# Designing an antibody Fv against an ANTAR domain-containing protein

The target is an ANTAR domain-containing protein from Nitrospirota.

Target sequence (residues cited without a prefix): MKHELADEEKRMRKLRMVVDLTQAILLQADLTMREAFDLIKEARETALNLFPGKGDVFDLVYAPRFKRIISERFVIVGGRRDS

Starting Fv (heavy chain H: and light chain L:, each numbered sequentially): VH: QVQLVQSGAEVKKPGSSVKVSCKASGGTFGNYAISWVRQAPGQGLEWMGWILAFSGQTNYAQKFQGRVIITADESSNTAYMELNSLKSEDTAVYYCAKAKLFVSSFPFYNAAFYFDIWGQGTMVTVSS VL: DIVLTQTPLSLPVSLGDQASISCRSSQSLLNSFGNNALHWYLQKPGQSPKLLIYKASNRFSGVPDRFSGSGSGTDFTLKISRVEAEDLGVYFCSQAKDADSITFGAGTKLELK

Predicted structure:
């Protein structure tokens, strides 16, 4: 009971770190759209390793944030967006 | 171009604390990590920890865990490093540095980064 | 912790010489996609460190092409093809393979004979 709660807290802390680092990389790094989607795929796989069976929760909670960032960075309006 | 401007030199007694500031000028921290690195006189560089300013998420070197507190204030574009329970061995120049993450490969959650912009340094002297 | 061993610790040169600095890591710094988490910094007297080379071989913006980095895994080299006076100072290698364990080499002082 107590060690299960402590383990869940560690896994939640790691998930939060993964999400925050993914956001930071998506916003600052020079990357292609394919690399950005691969990064998000890796973040999702890490989340599933931490919380098996919660893919739909990840897709509802975190994926929209990352997809919004991609749409803002890679929407081309008369110029170059990706590098 | 972002520049990092640090607070001035400090003289402290053993057992006290110091809080060094690092202000971004000419831009914002953005989504970069801000890292703290120190250098004792005549010695090499020692990493202390970093913060993601946008989330407040921190990561500390094991040596400093429990003694260091890194914070950021987004409204003022300022990061802070507080080191508690000072000893003479803590006499050093303390640098803040902007960490750029890179993602060109997997796995990326052992985050690989480098420090592209450094503050001017803050001398902290701990003496009786 | 990953230990970085720099050699030499002191490198006396004449201006115009070629210089070579070694950094050896106790563990491989190569990730699964071929990136090495090994970086080089120069600290000139009285200044903060400045980035020269990132990811083993990439010159940072504004760094002259006389600087080159090479190596992979555990053995890395920084070369200066023709030393200039502005190149004098202490060179540090740094690793950041893990975000909670960043380390630096002890430094190599490049100085005039």
């Amino acid at each position: 009971m107590k060690h299960e709660l402590a383990d869940e807290e560690k896994r939640m802390r790691k998930l939060r770190m993964v999400v925050d680092l993914t956001q930071a990389i998506l916003l600052q790094a020079d990357l292609t759209m394919r690399e950005a989607f691969d990064l998000i795929k890796e973040a999702r796989e890490t989340a599933l390793n931490l919380f098996p069976g919660k893919g739909d929760v990840f897709d509802l909670v975190y994926a929209p944030r990352f997809k919004r960032i991609i749409s803002e960075r890679f929407v081309i309006v008369g110029g170059r967006r990706d590098s | 171009q972002v520049q990092l401007v640090q607070s001035g030199a400090e003289v402290k007694k053993p057992g006290s604390s110091v809080k060094v500031s690092c202000k971004a000028s000419g831009g914002t921290f953005g989504n970069y990590a801000i890292s703290w690195v120190r250098q004792a006189p005549g010695q090499g560089l020692e990493w202390m920890g970093w913060i993601l300013a946008f989330s407040g998420q921190t990561n500390y070197a094991q040596k400093f865990q429990g003694r260091v507190i890194i914070t950021a204030d987004e409204s003022s574009n300022t990061a802070y490093m507080e080191l508690n329970s000072l000893k003479s061995e803590d006499t050093a120049v303390y640098y803040c540095a902007k960490a750029k993450l890179f993602v060109s490969s997997f796995p990326f959650y052992n985050a690989a980064f480098y420090f592209d912009i450094w503050g001017q340094g803050t001398m902290v002297t701990v003496s009786s | 912790d990953i230990v970085l061993t720099q050699t030499p610790l002191s490198l006396p040169v004449s201006l115009g010489d070629q210089a070579s600095i070694s950094c050896r890591s106790s563990q491989s710094l190569l990730n699964s996609f071929g990136n090495n988490a090994l970086h080089w910094y120069l600290q000139k007297p009285g200044q903060s460190p400045k980035l020269l080379i990132y990811k083993a071989s990439n010159r940072f913006s504004g760094v002259p092409d006389r600087f080159s980095g090479s190596g992979s895994g555990t053995d890395f080299t920084l070369k200066i093809s023709r030393v200039e006076a502005e190149d004098l100072g202490v060179y540090f290698c740094s690793q950041a393979k893990d975000a909670d364990s960043i380390t630096f080499g002890a430094g190599t002082k490049l100085e005039l004979k």

All structures and outcomes here come from computed predictions, and none has been measured.

## Variant 1

The variant with aspartate in place of both H:Asn31 and H:Ser55 is predicted to bind far more weakly than the starting design. H:Asn31, in CDR-H1, lies against Ala24 and Leu27 and makes a backbone hydrogen bond to Gln28. H:Ser55, in CDR-H2, hydrogen-bonds to Asp20.

The variant cannot be placed reliably on the target, so any explanation is inference. One new carboxylate would face a nonpolar patch and the other would face Asp20, and either could be costly. The starting sequence remains the working design.

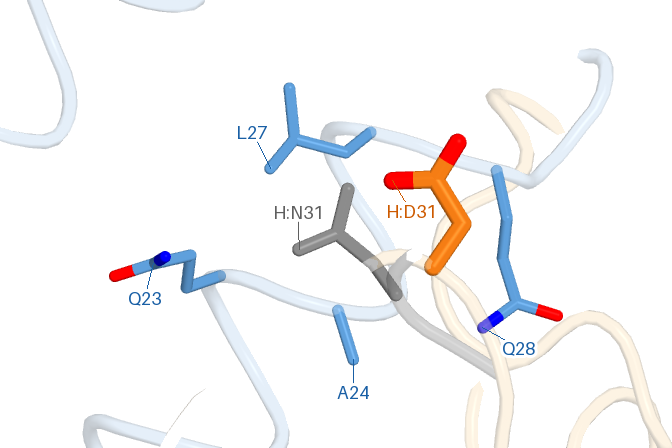
Aspartate in place of H:Asn31, overlaid on the earlier pose near Gln23, Ala24, Leu27 and Gln28, with the old side chain gray, the new one orange and target residues blue. Here and below, any dashes link polar atoms that lie close in one sampled model; the description keeps to bonds found in a majority of the models.

## Variant 2

Put simply, serine in place of H:Phe54 with arginine in place of H:Lys100 is predicted to make the binder stick less tightly. The H:Phe54 ring rests on Asp20 and Gln23, whereas H:Lys100, in CDR-H3, only grazes Gln28.

Again there is no dependable pose. Serine cannot cover a helix surface as a ring does, which makes it a likelier culprit than the conservative arginine. Neither is kept.

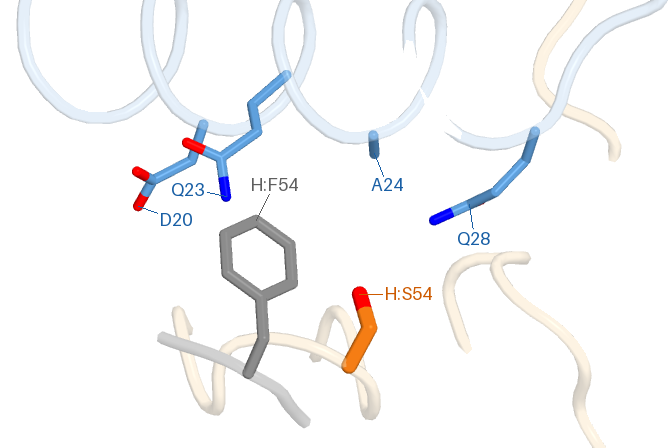
Serine in place of H:Phe54, with Asp20, Gln23, Ala24 and Gln28.

## Variant 3

With tyrosine in place of H:Asn31 and valine in place of H:Phe108, computed affinity holds about steady. The tyrosine keeps the Leu27 contact and the backbone bond to Gln28 but gives up Ala24, which H:Phe54 picks up.

At this stage H:Phe108, in CDR-H3, has no consistent partner, while the valine reaches Val18, Leu39 and Ala43. H:Pro107 also meets Thr46. These extra contacts bring no net predicted gain, and the working design stands.

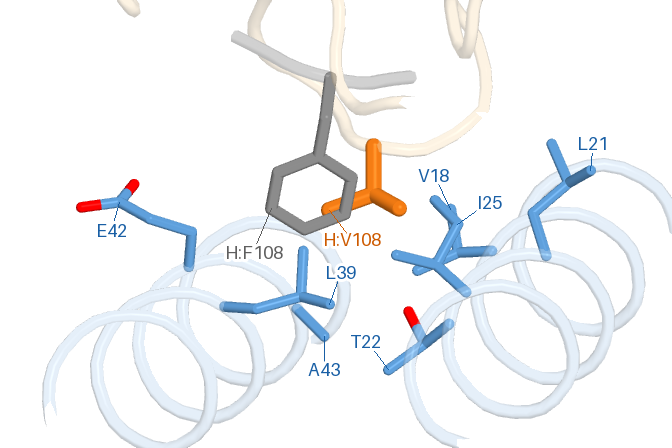
Valine in place of H:Phe108, with Val18, Leu21, Thr22, Ile25, Leu39, Glu42 and Ala43.

## Variant 4

Leucine in place of H:Tyr32, together with threonine in place of H:Tyr109, seems favorable to binding in the model. Locally, both replacements give up contact. H:Tyr32 leans on Gln28, which the leucine only brushes. H:Tyr109 lies against Val18, while the threonine just skims Val18 and Thr46.

The gains appear in CDR-H2, where H:Leu52 reaches Ala24 and H:Phe54 reaches Ala24 and Leu27. Removing two bulky rings may let the Fv settle more snugly against this helix, though I cannot say which removal matters. This becomes the working design.

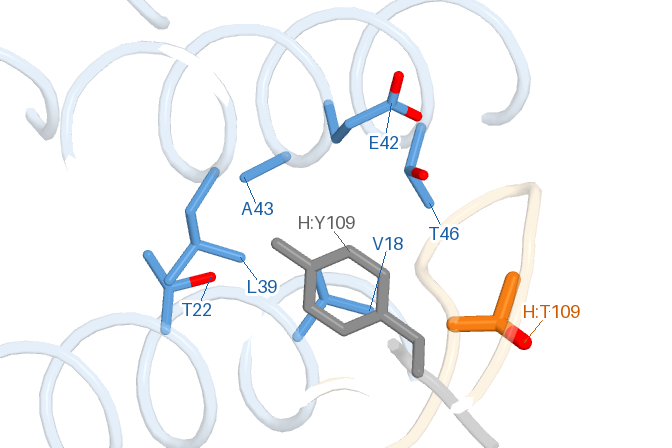
Threonine in place of H:Tyr109, with Val18, Thr22, Leu39, Glu42, Ala43 and Thr46.

## Variant 5

When tryptophan in place of H:Leu32 and proline in place of H:Ala99 enter the working design, predicted binding is greatly weakened. Tryptophan makes no more of Gln28 than leucine does, and proline loses the alanine's faint contact with it.

Next door, H:Lys100 loses a hydrogen bond to the Gln28 backbone. H:Leu52 leaves Ala24, and H:Gln57 shifts from Met17 to Arg16. Renewed bulk at H:32, or a constrained backbone at the base of CDR-H3, could disturb the seating. Both are dropped.

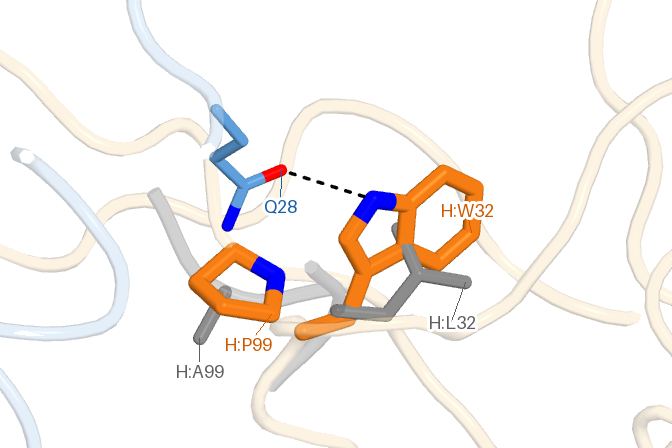
Tryptophan in place of H:Leu32 and proline in place of H:Ala99 near Gln28, with the earlier binder overlaid on the new pose.

## Variant 6

Introducing asparagine in place of H:Gln57 and tryptophan in place of H:Phe108 is expected to lower binding. The asparagine, in CDR-H2, keeps Met17 and adds a hydrogen bond to Asp20, which looks harmless.

In the working design, H:Phe108 now sits in a largely hydrophobic groove between two helices. It touches Val18, Leu21, Thr22, Ile25, Leu39, Glu42 and Ala43, and its backbone hydrogen-bonds to Thr46. Tryptophan retains only Leu21, Ile25, Leu39 and Glu42, suggesting that the larger ring fits less well. H:Phe54 also loses Leu27. The working design is unchanged.

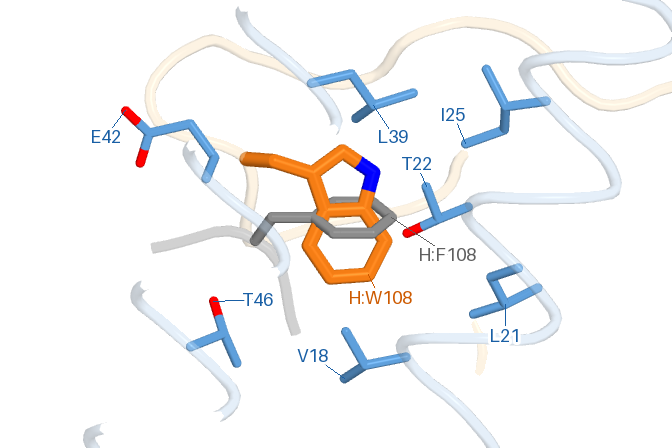
Tryptophan in place of H:Phe108, with Val18, Leu21, Thr22, Ile25, Leu39, Glu42 and Thr46.

## Variant 7

The variant with arginine in place of H:Gln57 and leucine in place of H:Phe106 is predicted to bind more strongly than the working design. Where glutamine contacts only Met17, arginine stretches along Arg16, Met17 and Asp20 and forms a salt bridge with Asp20. In CDR-H3, leucine simply takes over the phenylalanine's contact with Glu42.

The salt bridge is the natural explanation, although the two replacements are not separated. The predicted gain survives the nearby positive charge of Arg16 and two lost contacts, H:Trp50 with Leu21 and H:Val103 with Leu39. Both replacements carry forward.

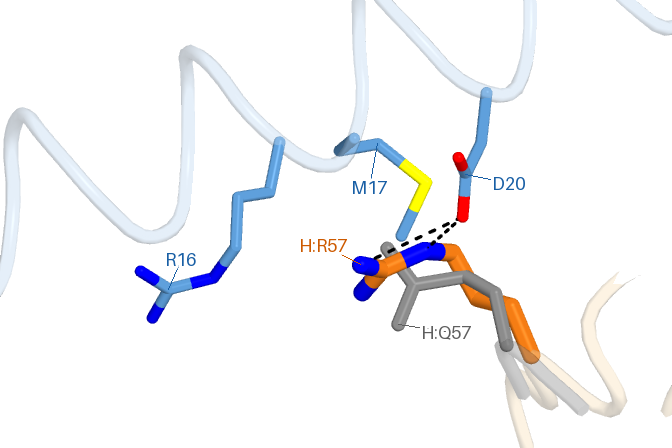
Arginine in place of H:Gln57, with Arg16, Met17 and Asp20.

## Variant 8

Serine in place of H:Phe108 plus arginine in place of H:Asn110 makes the modelled binder hold on less tightly. Small, polar serine keeps none of the ring's groove contacts. The arginine finds no lasting partner, where asparagine at least grazes Leu21.

H:Trp50 and H:Leu52 gain Leu21, and H:Leu101 gains contact with Gln28, but these apparently cannot make up for a vacated groove. Neither replacement is adopted.

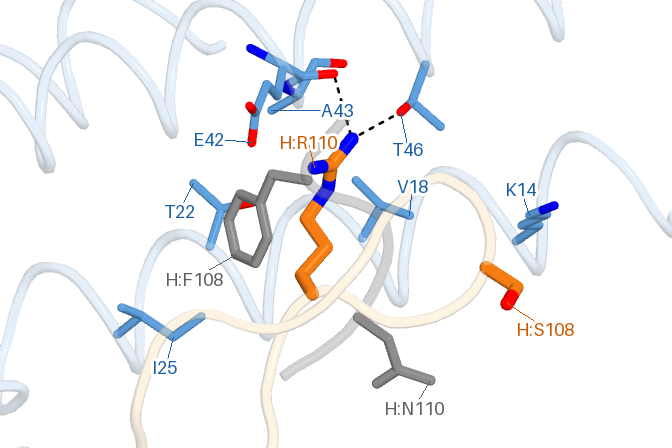
Serine in place of H:Phe108 and arginine in place of H:Asn110, with the earlier binder overlaid on the new pose near Lys14, Val18, Thr22, Ile25, Glu42, Ala43 and Thr46.

## Variant 9

With alanine in place of H:Phe108 and glutamate in place of H:Asp116, predicted affinity goes down. Neither acid at H:116, late in CDR-H3, engages the target, so suspicion falls on the alanine, which retains just a glancing contact with Thr46.

H:Trp50 and H:Leu52 again close on Leu21. Being nonpolar is probably not enough at H:108, since a methyl group cannot span the groove. The working design stays.

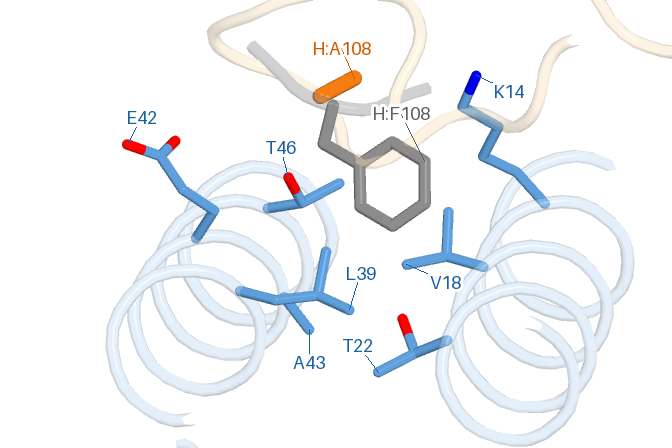
Alanine in place of H:Phe108, with Lys14, Val18, Thr22, Leu39, Glu42, Ala43 and Thr46.

## Variant 10

Leucine in place of H:Phe102, paired with glutamine in place of H:Phe108, appears strongly unfavorable to binding in the prediction. At H:102, in CDR-H3, either side chain only brushes Ile25. The glutamine abandons the groove and is left skimming Lys14, as one might expect of an amide offered a greasy site.

H:Leu101 gains Ala24 and Gln28, and H:Leu106 gains Leu39, without rescuing the variant. H:Phe102 might also help shape the loop, so glutamine need not account for the whole loss. The pair is discarded.

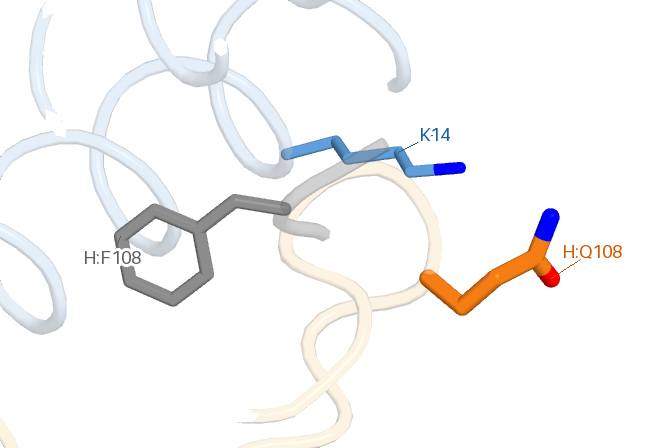
Glutamine in place of H:Phe108 near Lys14, with the earlier binder overlaid on the new pose.

## Variant 11

When threonine in place of H:Ser55 and glutamate in place of H:Leu106 are introduced, modelled binding is severely weakened. No trustworthy pose emerges to show why.

The leucine lies against Glu42, so glutamate would plausibly be repelled there. Threonine keeps a hydroxyl that could bond to Asp20, but its extra methyl might crowd the turn. Neither goes forward.

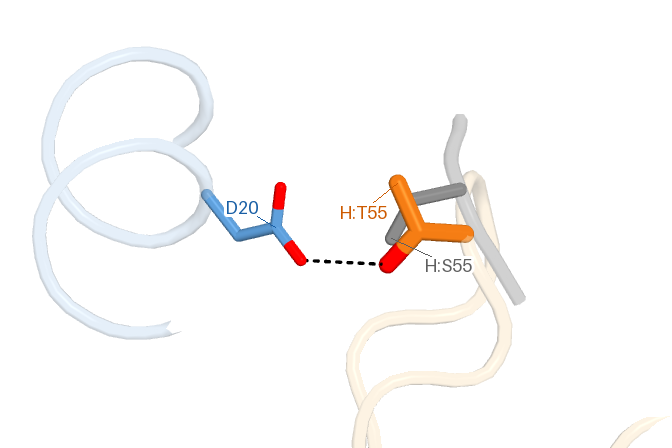
Threonine in place of H:Ser55, with Asp20.

## Variant 12

Introducing glycine in place of H:Leu52 and isoleucine in place of H:Phe54 is predicted to lower binding sharply. In the working design, H:Leu52 covers Asp20 and Ala24, and H:Phe54 spreads across Asp20, Gln23, Ala24 and Leu27.

The variant's position on the target is uncertain. Deleting one side chain and trading a flat ring for a branched chain probably removes much of the surface that CDR-H2 presents to this helix. Both original residues stay.

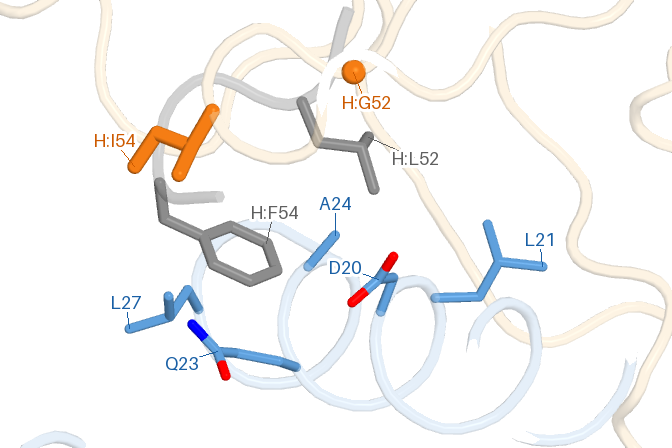
Glycine in place of H:Leu52 and isoleucine in place of H:Phe54, with Asp20, Leu21, Gln23, Ala24 and Leu27.

## Variant 13

The variant with tyrosine in place of H:Asn31 and arginine in place of H:Leu106 is predicted to bind better than the working design. Tyrosine keeps Leu27 and reaches Arg73, though the backbone bond to Gln28 goes. Arginine lies along Glu42 as leucine does and adds a salt bridge to it. H:Trp50 regains Leu21, and H:Thr109 makes a backbone hydrogen bond to Lys14.

Since the same tyrosine was part of the neutral variant 3, I lean toward the salt bridge as the cause, but the backgrounds differ. Both replacements join the working design.

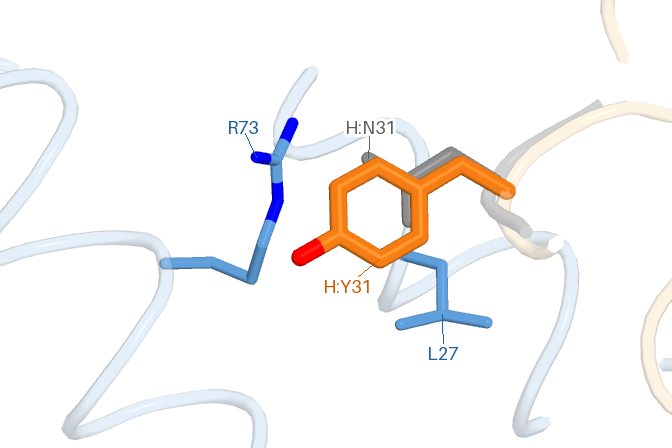
Tyrosine in place of H:Asn31, with Leu27 and Arg73.

## Variant 14

Leucine in place of H:Arg106, with serine in place of L:Asp98, is expected to make the binder stick far less tightly. Leucine still touches Glu42 but cannot pair with its charge. Neither residue at L:98, in CDR-L3, holds a steady contact with the target.

H:Tyr31 loses Arg73, H:Phe54 loses Leu27 and H:Phe108 loses Leu21. In exchange, H:Leu52 meets Leu21, and H:Tyr31 and H:Lys100 hydrogen-bond to Gln28. The result supports a role for the salt bridge, although an indirect light-chain effect remains possible. The working design is retained.

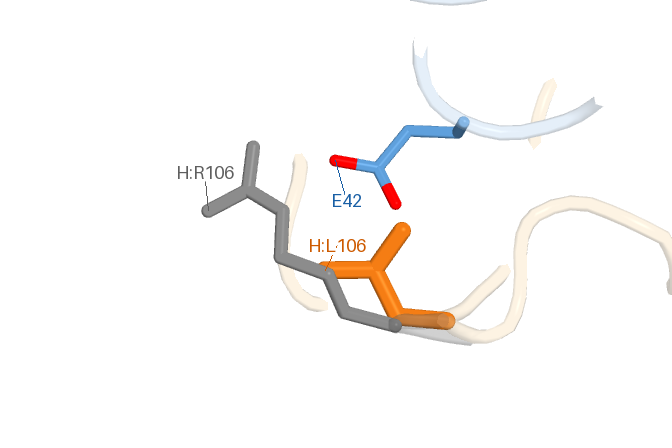
Leucine in place of H:Arg106, with Glu42.

## Variant 15

With leucine in place of H:Arg106 and alanine in place of H:Phe108, computed affinity falls steeply. The Glu42 salt bridge disappears, and alanine makes only marginal contact with Val18, Leu39 and Thr46.

H:Tyr31 also parts from Arg73, and H:Thr109 from Lys14. New backbone bonds from H:Tyr31 and H:Ala99 to Gln28, and an H:Leu52 contact with Leu21, seem poor compensation for losing two CDR-H3 anchors. Nothing is carried forward.

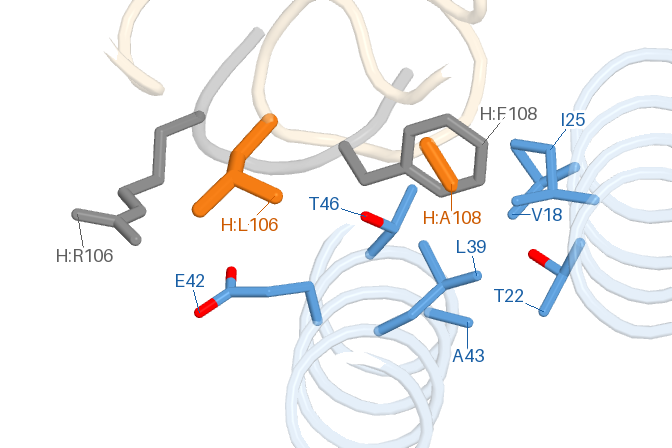
Alanine in place of H:Phe108 and leucine in place of H:Arg106, with Val18, Thr22, Ile25, Leu39, Glu42, Ala43 and Thr46.

## Variant 16

Alanine in place of H:Phe108, combined with leucine in place of L:Ala99, looks highly unfavorable to predicted binding. The new CDR-L3 leucine reaches Leu21, which L:Ala99 does not, and H:Val103 gains Ile25.

But H:Ala108 has no stable contact, H:Ala111 loses Leu21, and the Arg73 and Lys14 interactions go again. Added bulk at the groove's edge apparently cannot substitute for a ring inside it. The working design stands.

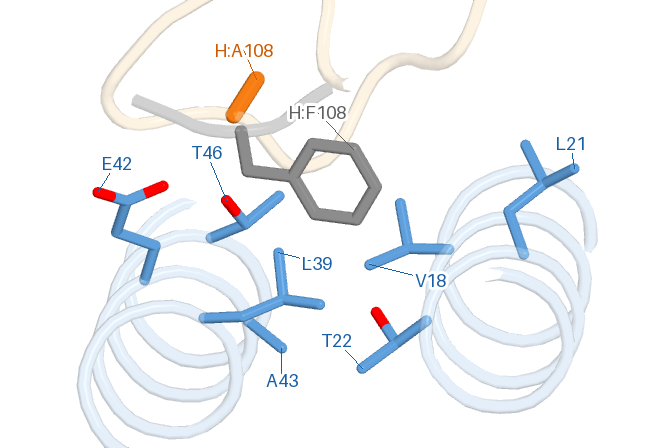
Alanine in place of H:Phe108, with Val18, Leu21, Thr22, Leu39, Glu42, Ala43 and Thr46.

## Variant 17

When lysine in place of H:Arg57 accompanies alanine in place of H:Phe108, predicted binding is much weakened. The model offers no convincing pose.

Lysine keeps the positive charge but may not reproduce arginine's reach across Arg16 and Met17 or its pairing with Asp20. Every variant with this alanine has fared worse, however, so the result says little about lysine itself. Both are set aside.

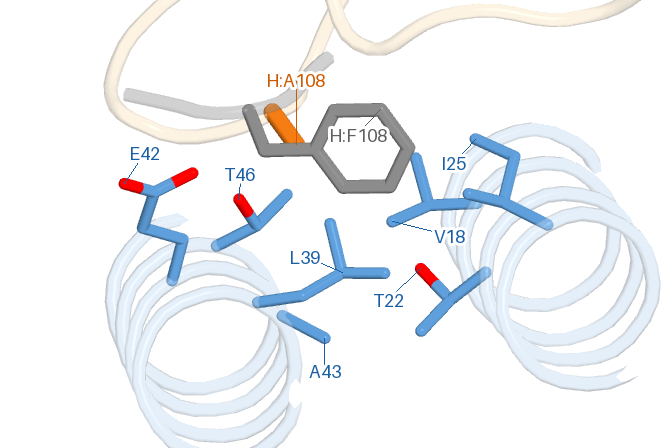
Alanine in place of H:Phe108, with Val18, Thr22, Ile25, Leu39, Glu42, Ala43 and Thr46.

## Variant 18

Introducing methionine in place of both H:Phe54 and H:Phe108 is expected to reduce binding. H:Met54 keeps Gln23 and Leu27 but loses Asp20 and Ala24, while H:Met108 holds only Leu39.

H:Ser55 still touches Asp20 but loses its hydrogen bond, H:Arg57 leaves Arg16, and H:Thr109 releases Lys14. H:Ala99 and H:Lys100 gain hydrogen bonds to Gln28. Flexible hydrophobic chains seem unable to match the breadth of the two rings, and the phenylalanines stay.

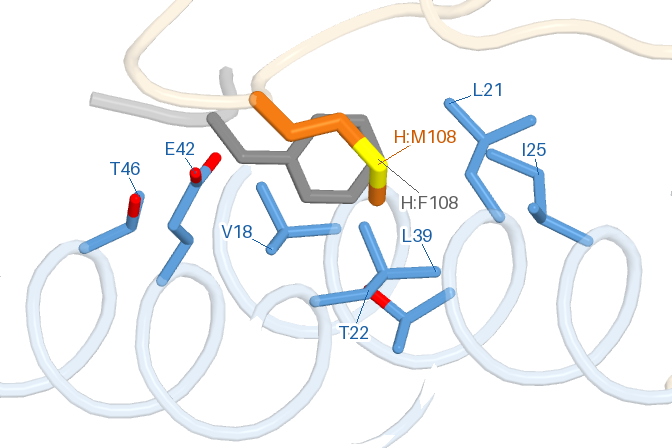
Methionine in place of H:Phe108, with Val18, Leu21, Thr22, Ile25, Leu39, Glu42 and Thr46.

## What this target wants from a binder

The best design is variant 13, which differs from the start by H:Tyr31, H:Leu32, H:Arg57, H:Arg106 and H:Thr109. It is predicted to bind far better than the start, with moderate confidence in the modelled interface.

Final sequence: VH: QVQLVQSGAEVKKPGSSVKVSCKASGGTFGYLAISWVRQAPGQGLEWMGWILAFSGRTNYAQKFQGRVIITADESSNTAYMELNSLKSEDTAVYYCAKAKLFVSSRPFTNAAFYFDIWGQGTMVTVSS VL: DIVLTQTPLSLPVSLGDQASISCRSSQSLLNSFGNNALHWYLQKPGQSPKLLIYKASNRFSGVPDRFSGSGSGTDFTLKISRVEAEDLGVYFCSQAKDADSITFGAGTKLELK

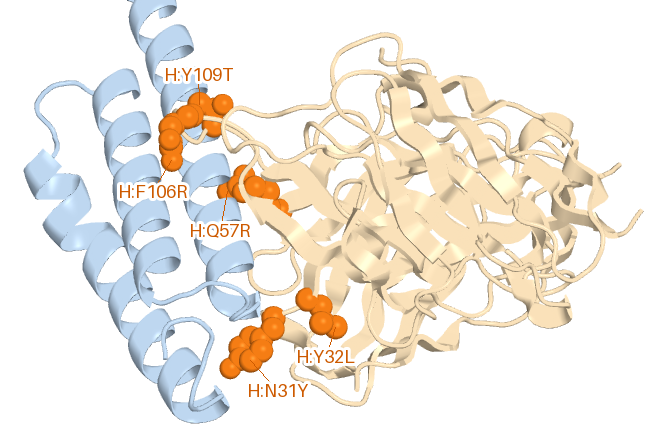
The whole final complex, with the target pale blue, the binder pale orange and side chains that differ from the start as orange spheres.

The predictions favor a heavy-chain interface with two hydrophobic anchors. Phenylalanine at H:108 fills the groove lined by Val18, Leu21, Ile25 and Leu39. Once it is seated there, every variant replacing it fares worse. H:Phe54 and H:Leu52 cover the helix from Asp20 to Leu27. Around these anchors, H:Trp50 meets Met17 and Leu21, H:Leu101 meets Ile25 and Gln28, and H:Tyr31 meets Leu27 and Arg73.

They also favor positive side chains opposite the target's acids: H:Arg57 at Asp20, assisted by the H:Ser55 hydroxyl, and H:Arg106 at Glu42. H:Lys100 pairs with Asp30 in the final model as well. At H:32 and H:109, leucine and threonine together do better than two tyrosines.

The predictions argue against acids facing Asp20 or Glu42, trimming the CDR-H2 hydrophobes, small, polar, flexible or oversized residues at H:108, and tryptophan at H:32 combined with proline at H:99. Because the replacements all come in pairs, each single-position preference remains an inference.